Engineer: The target is a STAS domain-containing protein from Actinomycetes: LVVYRYDSPLFFANAEDFLRRAEAAVAAAHHPVHWFLLNAEANVEVDLTAVDTLDLLRDRLAARGVEFTMARVKQDLHDQLAAAGFVDRVSEDRIFATLPTAVRAYAAWHREHLGGTPDGLPREILGP

The starting binder is a nanobody, numbered sequentially along its chain: EVQLVESGGGLVQAGGSLRLSCVASGIITRSDILAWYRQPPGNERDWVATIVDDETHYADSVKGRFTVSRDNAKNTLYLQMNSLEPEDTATYYCWDFSHRIWGQGTLVTVSS

Predicted starting complex, target first:
Amino acid sequence: LVVYRYDSPLFFANAEDFLRRAEAAVAAAHHPVHWFLLNAEANVEVDLTAVDTLDLLRDRLAARGVEFTMARVKQDLHDQLAAAGFVDRVSEDRIFATLPTAVRAYAAWHREHLGGTPDGLPREILGP
Amino acid sequence: EVQLVESGGGLVQAGGSLRLSCVASGIITRSDILAWYRQPPGNERDWVATIVDDETHYADSVKGRFTVSRDNAKNTLYLQMNSLEPEDTATYYCWDFSHRIWGQGTLVTVSS
Repeated sequence: LVVYRYDSPLFFANAEDFLRRAEAAVAAAHHPVHWFLLNAEANVEVDLTAVDTLDLLRDRLAARGVEFTMARVKQDLHDQLAAAGFVDRVSEDRIFATLPTAVRAYAAWHREHLGGTPDGLPREILGP
Repeated sequence: EVQLVESGGGLVQAGGSLRLSCVASGIITRSDILAWYRQPPGNERDWVATIVDDETHYADSVKGRFTVSRDNAKNTLYLQMNSLEPEDTATYYCWDFSHRIWGQGTLVTVSS
């Protein structure tokens, strides 16, 4: 799991910078990466270029066996992504309103596909 | 490169209090999933507390006595330790789950 936060608006002027930094965060990981989790706290809206860039990132991550996911997606951003068809392409169950919910979903995925809990994630954060 | 540096450890009497700090430095991304662990002398590293957003979790042995918090403006994780007991004697480590980075640790000794 890589949790990434882009501290700038996500629109045409910085889409390439976002793409480069997101891929670099995955490449710099010293552990196997199964999910890339975008913390969208600072990304309250998107334009069409930014959505195209999110799709490009998702395709490149998939080529590496990495799933694209999002957390902290507020209603306005969710509506814009849905209007662009992005929510349907990613799946609703990989777009999370909160970071703890996303972490629990990753842990459930990890248990189902890899067995056990993710390294260094206490069982208590996962619930009973 | 992100580094975690703990501070605030020391010698304290049973029943006393300490506040530990963990400062993240390096190329800046706020750490979103943070925890405290401790390693008692001669034992394995044990989980103490976790913070994700505003959601906090505690080991049963510290519930009601310890409080984890963070200050995002200072990139600092805190552990407020109250009603300390000799069994709390350990090296305390800060953990960033997303980056798999440990701090170097700060020693807490609780004397009876």

Analyst: All structures and binding effects here come from prediction, not measurement.

Engineer: The first trial mutates threonine 29 to aspartate and tryptophan 95 to threonine. In CDR1, Thr29 grazes the target's Arg5; in CDR3, Trp95 rests on Gly120 and hydrogen-bonds to its backbone. How does the interaction change?

Analyst: It is predicted to be greatly diminished, with no reliable pose. Threonine probably cannot replace the large ring, though either mutation could be responsible. The starting design remains the current lead.

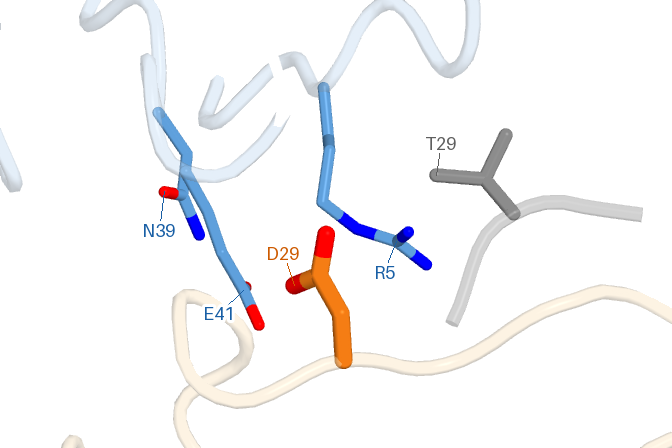
Threonine 29 to aspartate, overlaid on the earlier pose near target Arg5, Asn39 and Glu41, with the old side chain gray, the new orange and target residues blue. Throughout, dashed lines are the polar contacts of just the one model drawn; the description keeps to bonds found in a majority of the models.

Engineer: Next come aspartate 53 to valine and serine 98 to lysine. Asp53, in CDR2, salt-bridges to the target's Arg72 and touches Leu99; Ser98, in CDR3, brushes Val3. Which way does affinity move?

Analyst: Sharply downward, by prediction, and no dependable complex forms. Valine cannot pair with arginine, and lysine may suit the nonpolar Val3 poorly. Both are dropped.

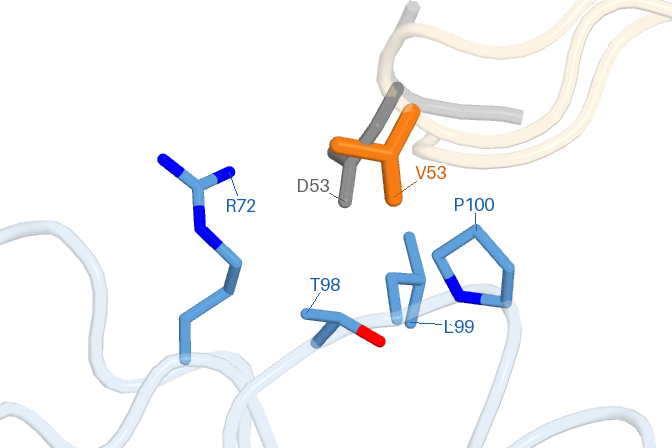
Aspartate 53 to valine, overlaid on the earlier pose near target Arg72, Leu99 and Pro100.

Engineer: Now serine 31 to asparagine and histidine 57 to tyrosine. Ser31, in CDR1, has no lasting contact; His57, in CDR2, touches the target's Ile125 and hydrogen-bonds to the Glu124 backbone. Does this raise, lower or preserve binding?

Analyst: It raises predicted binding, and this becomes the current lead. Asn31 meets the target's Asn39 and hydrogen-bonds to Glu41 and Arg72, while Tyr57 lies against Glu124 and Ile125. The amide's reach or the larger ring may outweigh the backbone bonds lost by binder residues 57 and 95.

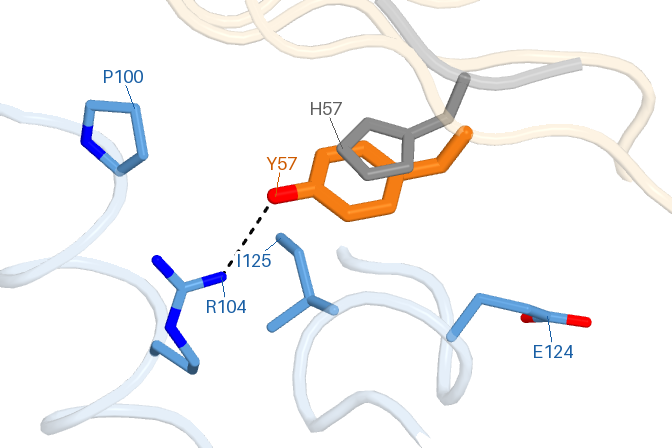
Histidine 57 to tyrosine, with target Pro100, Arg104, Glu124 and Ile125.

Engineer: Any benefit from serine 98 to asparagine alone, where the serine skims the target's Val3?

Analyst: Yes, a predicted benefit, and it joins the current lead. Asn98 nestles against Val3 and hydrogen-bonds to its backbone. Val3 lies in a strand, whose exposed backbone is probably a good partner for an amide.

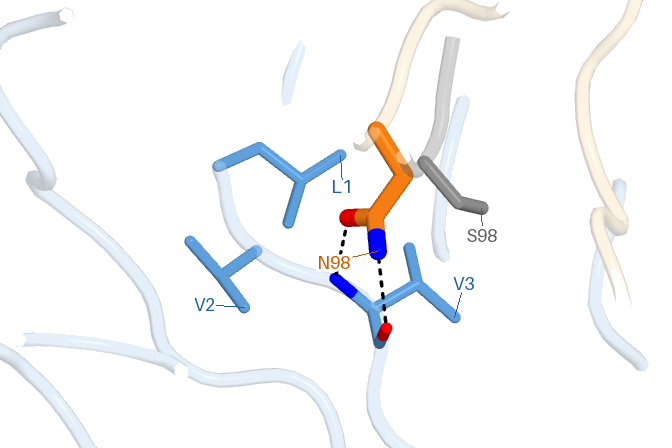
Serine 98 to asparagine, with target Leu1, Val2 and Val3.

Engineer: Take threonine 50 to tryptophan and glutamate 55 to aspartate, both in CDR2. Thr50 touches the target's Pro122; Glu55 rests on Pro100 and salt-bridges to Arg104. Improvement or regression?

Analyst: A predicted regression, so neither stays. Trp50 adds contact with Ile125, but Asp55 loses the bridge and scarcely reaches Pro100. The binder's Asp53 and Asp54 also end up near the target's Glu41, so repulsion may compound the shorter reach.

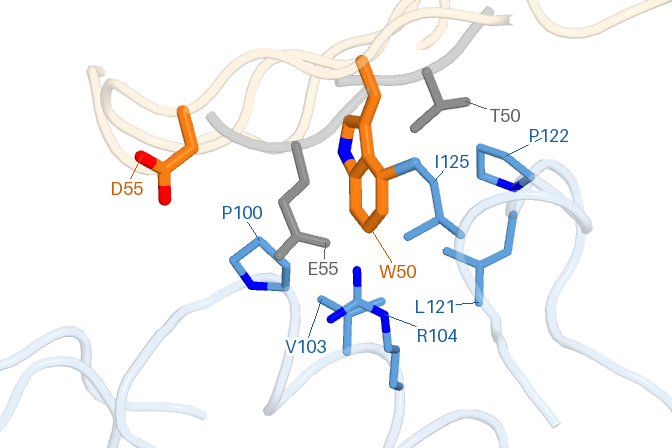
Threonine 50 to tryptophan and glutamate 55 to aspartate, with target Pro100, Arg104, Pro122 and Ile125.

Engineer: In CDR1, consider arginine 30 to lysine and isoleucine 33 to glutamate. Arg30 salt-bridges to the target's Glu41, close to the like-charged Arg5 and Arg72; Ile33 sits against Val103 and Leu121. Is binding preserved?

Analyst: No, predicted binding falls steeply, without a credible pose, and the pair is discarded. Placing a charge among nonpolar residues is the likelier cost, though lysine may contribute.

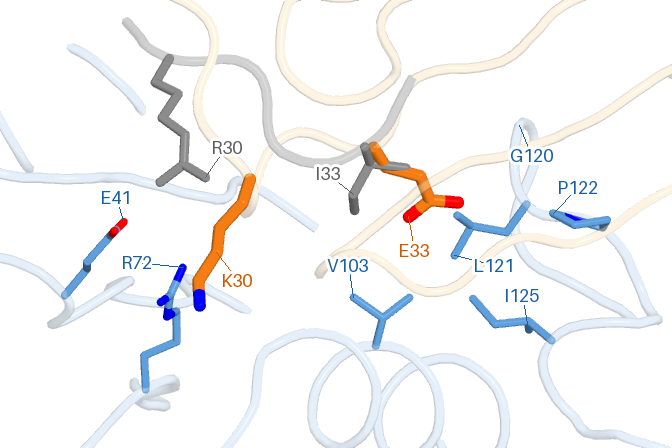
Isoleucine 33 to glutamate and arginine 30 to lysine, overlaid on the earlier pose near target Glu41, Arg72, Val103 and Leu121.

Engineer: How do threonine 50 to arginine and glutamate 55 to tyrosine alter the interaction? Thr50 still meets the target's Pro122, and Glu55 meets Pro100 and Arg104.

Analyst: The modelled interaction is much weaker, with no settled placement, so the current lead stands. A long, charged arginine may fit poorly by Pro122, and tyrosine gives up the salt bridge. Their effects cannot be separated.

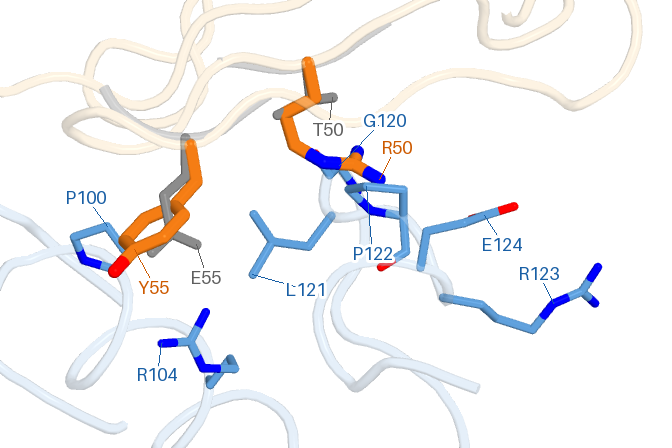
Threonine 50 to arginine and glutamate 55 to tyrosine, overlaid on the earlier pose near target Pro100, Arg104 and Pro122.

Engineer: In CDR3, take tryptophan 95 to histidine and phenylalanine 97 to proline. Trp95 now only grazes the target's Gly120; Phe97 covers Leu1, Gly120 and Leu121. Where does affinity go?

Analyst: Far downward in the prediction, which finds no convincing pose. Both large rings are lost, and proline may distort the loop. Neither mutation is kept.

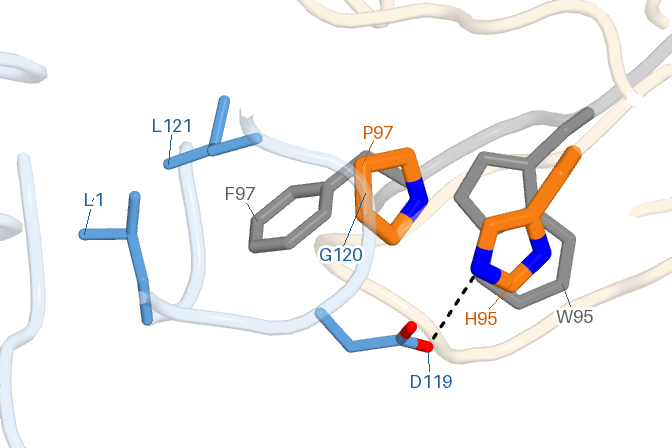
Phenylalanine 97 to proline and tryptophan 95 to histidine, with target Leu1, Asp119, Gly120 and Leu121.

Engineer: Next are aspartate 32 to tyrosine in CDR1 and tyrosine 58 to lysine in CDR2. Asp32 currently has no consistent partner, and Tyr58 brushes the target's Glu124. What happens to binding?

Analyst: Predicted binding is about preserved, and the current lead stays. Tyr32 hydrogen-bonds to the target's Asn39 and Glu41 and touches Leu99, while Lys58 remains peripheral. The binder's Val52 loses Leu99, which may offset the gains.

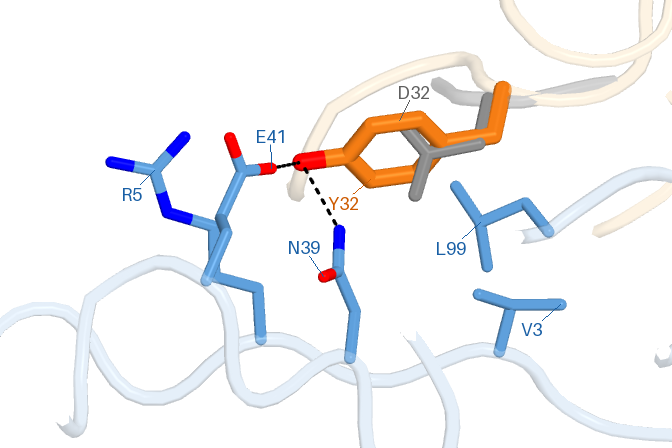
Aspartate 32 to tyrosine, with target Val3, Arg5, Asn39, Glu41 and Leu99.

Engineer: Any benefit from aspartate 32 to tyrosine with valine 52 to leucine? Asp32 is still unengaged; Val52, in CDR2, sits against the target's helical Leu99, Pro100 and Val103.

Analyst: None; the pair is a large predicted liability and is dropped. Leu52 keeps those partners, while Tyr32 touches Val3 and Leu99 and hydrogen-bonds to Arg5. Since Tyr32 appears tolerated in the previous trial, leucine's extra bulk is the suspect, although neighboring contacts shift too.

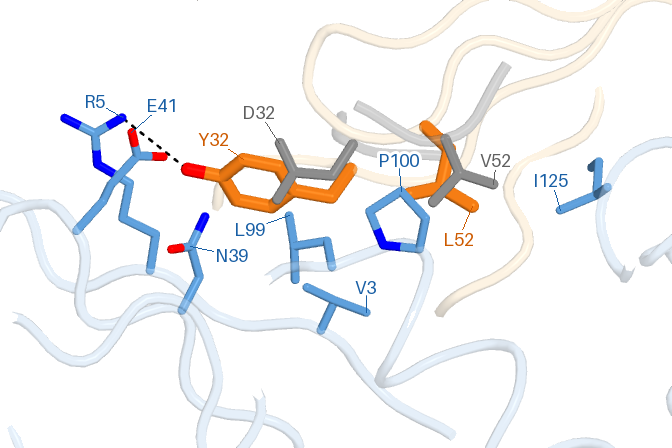
Valine 52 to leucine and aspartate 32 to tyrosine, with target Val3, Arg5, Leu99 and Pro100.

Engineer: Now aspartate 53 to glycine and phenylalanine 97 to tyrosine. Asp53 pairs with the target's Arg72 and touches Leu99 and Pro100; Phe97 covers Leu1, Gly120 and Leu121. Better or worse?

Analyst: A major predicted regression, also discarded. Tyr97 retains the same partners, but Gly53 hardly reaches Leu99, and the salt bridges to both Arg72 and Arg104 disappear. That points toward the glycine without clearing the tyrosine.

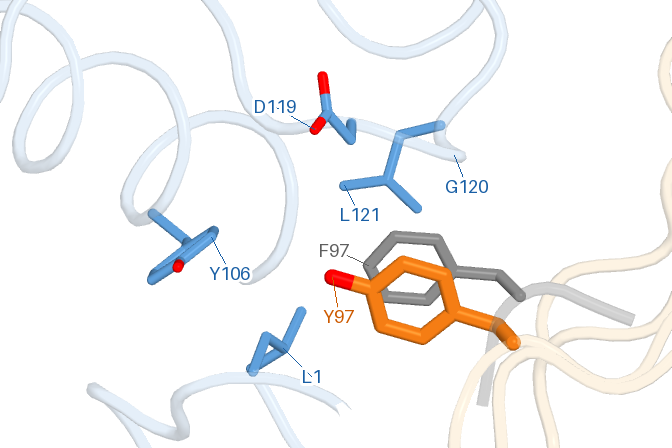
Phenylalanine 97 to tyrosine, with target Leu1, Gly120 and Leu121.

Engineer: Does binding survive arginine 30 to glutamine and valine 52 to tyrosine? Arg30 pairs with the target's Glu41 and leans on Arg5; Val52 meets Leu99, Pro100 and Val103.

Analyst: It is predicted to drop severely, leaving no trustworthy pose, so neither stays. Glutamine forfeits the salt bridge, and tyrosine may crowd the helix, as leucine might.

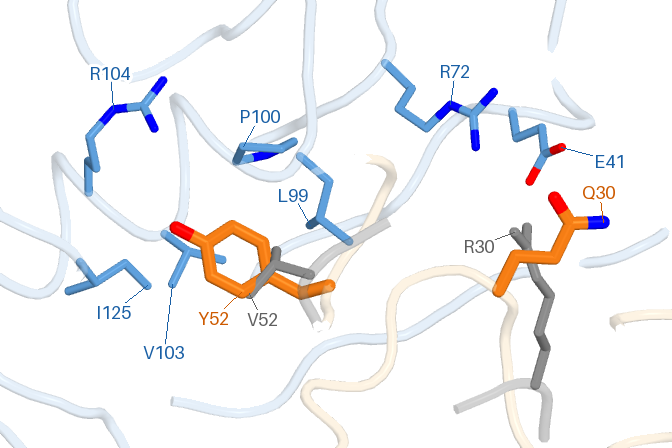
Valine 52 to tyrosine and arginine 30 to glutamine, overlaid on the earlier pose near target Glu41, Leu99, Pro100 and Val103.

Engineer: What does phenylalanine 97 to leucine do alone? The ring spans the target's Leu1, Gly120 and Leu121.

Analyst: It diminishes the predicted interaction and is not kept. Leu97 reaches only Leu121, and the binder's Ile33 and Val52 lose Val103. Being hydrophobic seems insufficient here; the ring's breadth probably matters.

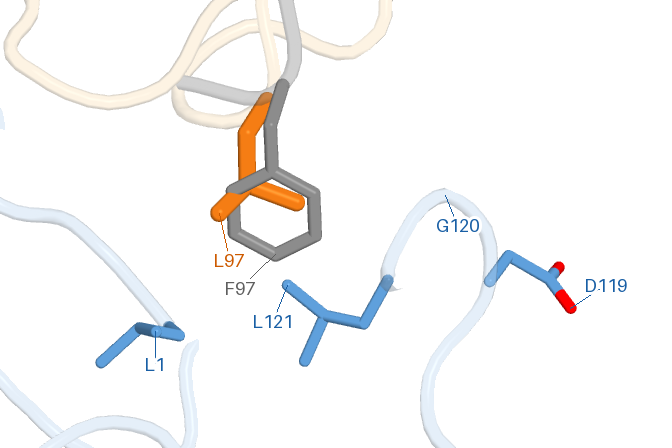
Phenylalanine 97 to leucine, with target Leu1, Gly120 and Leu121.

Engineer: In CDR2, take aspartate 54 to glutamate and glutamate 55 to tryptophan. Asp54 grazes the target's Pro100; Glu55 rests on it and pairs with Arg104. Which direction does affinity take?

Analyst: Upward, by prediction, giving a new current lead. Glu54 salt-bridges to the target's Arg72 despite nearby Glu41, and Trp55 lies across Thr98 and Pro100. Longer reach, ring packing or both may explain it. The bridge from residue 55 to Arg104 seems replaceable.

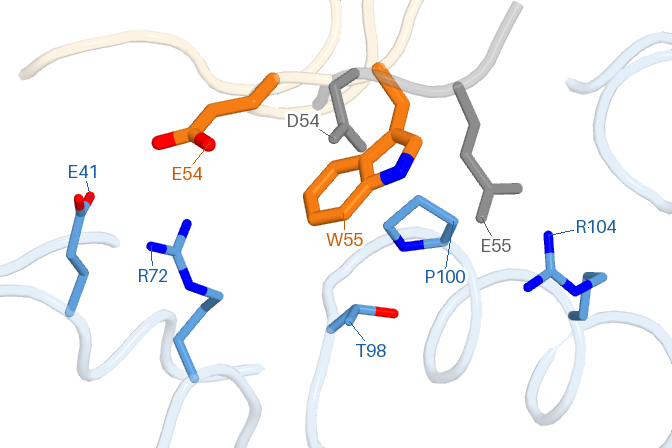
Glutamate 55 to tryptophan and aspartate 54 to glutamate, with target Arg72, Thr98, Pro100 and Arg104.

Engineer: Next, tyrosine 57 to phenylalanine and arginine 100 to leucine. Tyr57 touches the target's Ile125, and Arg100, in CDR3, touches His31. Is binding raised, lowered or preserved?

Analyst: Greatly lowered in the model, with no clear pose, so both are dropped. Each mutation removes a polar group that may matter, but the old contacts don't explain so large a loss.

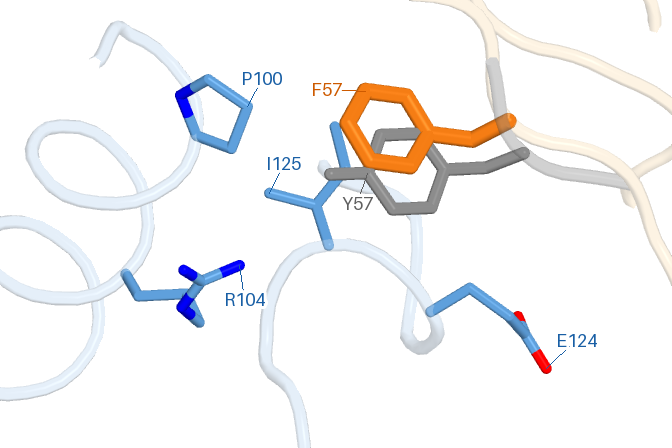
Tyrosine 57 to phenylalanine, overlaid on the earlier pose near target Arg104, Glu124 and Ile125.

Engineer: Any benefit from arginine 100 to lysine alone, where the arginine leans on the target's His31?

Analyst: Yes, a computed benefit, and it enters the current lead. Lys100 keeps His31 and hydrogen-bonds to the Asp119 backbone, while the binder's Asn98 gains a backbone hydrogen bond to His31. The slimmer side chain may let CDR3 settle more snugly.

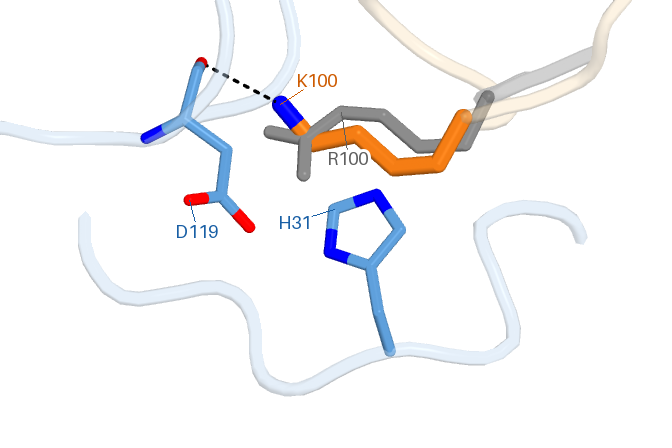
Arginine 100 to lysine, with target His31 and Asp119.

Engineer: Consider aspartate 53 to glycine and tyrosine 57 to arginine. Asp53 now bridges to the target's Arg5 and Arg72; Tyr57 touches Pro100 and Ile125 and hydrogen-bonds to Arg104. Improvement or regression?

Analyst: A large predicted regression without a reliable pose, and the current lead holds. Glycine removes both bridges, and Arg57 would bring positive charge near the target's Arg104. Either could be costly.

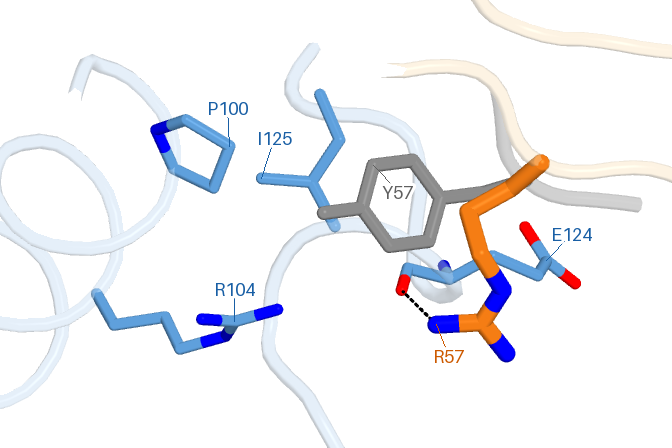
Tyrosine 57 to arginine, overlaid on the earlier pose near target Pro100, Arg104 and Ile125.

Engineer: Is binding preserved with tyrosine 58 to isoleucine and phenylalanine 97 to tryptophan? Tyr58 skims the target's Glu124; Phe97 meets Leu1 and Leu121.

Analyst: No, predicted binding is much reduced, and neither is kept. Ile58 has no lasting partner. Trp97 adds Pro118, Gly120 and a hydrogen bond to the Asp119 backbone, yet the binder's Asp32 loses Val3, Arg5 and Asn39. The larger ring may shift the binder, though isoleucine could share the blame.

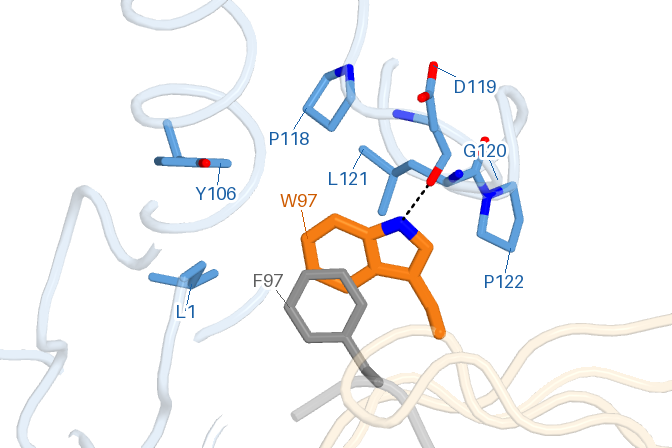
Phenylalanine 97 to tryptophan, with target Leu1, Pro118, Asp119, Gly120 and Leu121.

Engineer: Which design is best overall?

Analyst: The one carrying Asn31, Glu54, Trp55, Tyr57, Asn98 and Lys100, predicted to bind far better than the start, with a confidently modelled interface: EVQLVESGGGLVQAGGSLRLSCVASGIITRNDILAWYRQPPGNERDWVATIVDEWTYYADSVKGRFTVSRDNAKNTLYLQMNSLEPEDTATYYCWDFNHKIWGQGTLVTVSS

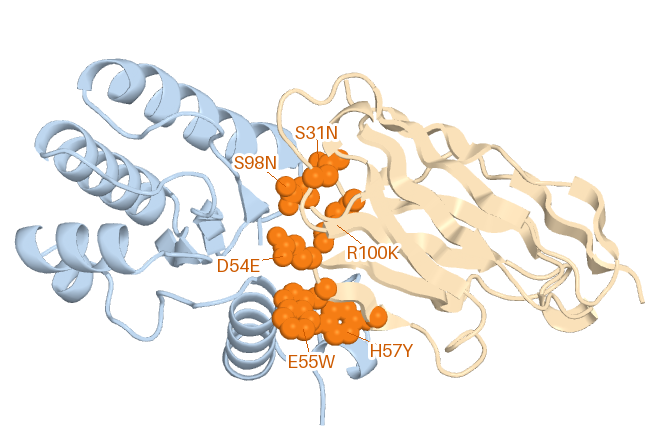
The final complex, with the target pale blue, the binder pale orange and side chains differing from the start as orange spheres.

Engineer: What does this target want from a binder?

Analyst: Against its nonpolar Leu99, Pro100 and Ile125, the predictions favor a compact Val52 flanked by aromatic Trp55 and Tyr57, whose hydroxyl can reach the target's Arg104. For its charged patch, they favor acidic Asp32, Asp53 and Glu54 facing Arg5 and Arg72, with Arg30 pairing with Glu41. Framework Trp47 covers the target's Pro122 and Glu124.

The clearest evidence comes from single mutations in CDR3. These favor Phe97 spanning the target's Leu1 and Leu121, with Asn98 and Lys100 hydrogen-bonding to its backbone at Val3 and Asp119.

The predictions discourage leucine at binder position 97. Less certainly, because the mutations come in pairs, they discourage removing Asp53's charge, shrinking Trp95, enlarging residues 50, 52 or 97, and putting charge at 33 or 57. They favor preserving the fit of the whole interface, since extra contacts at one position can come with losses elsewhere.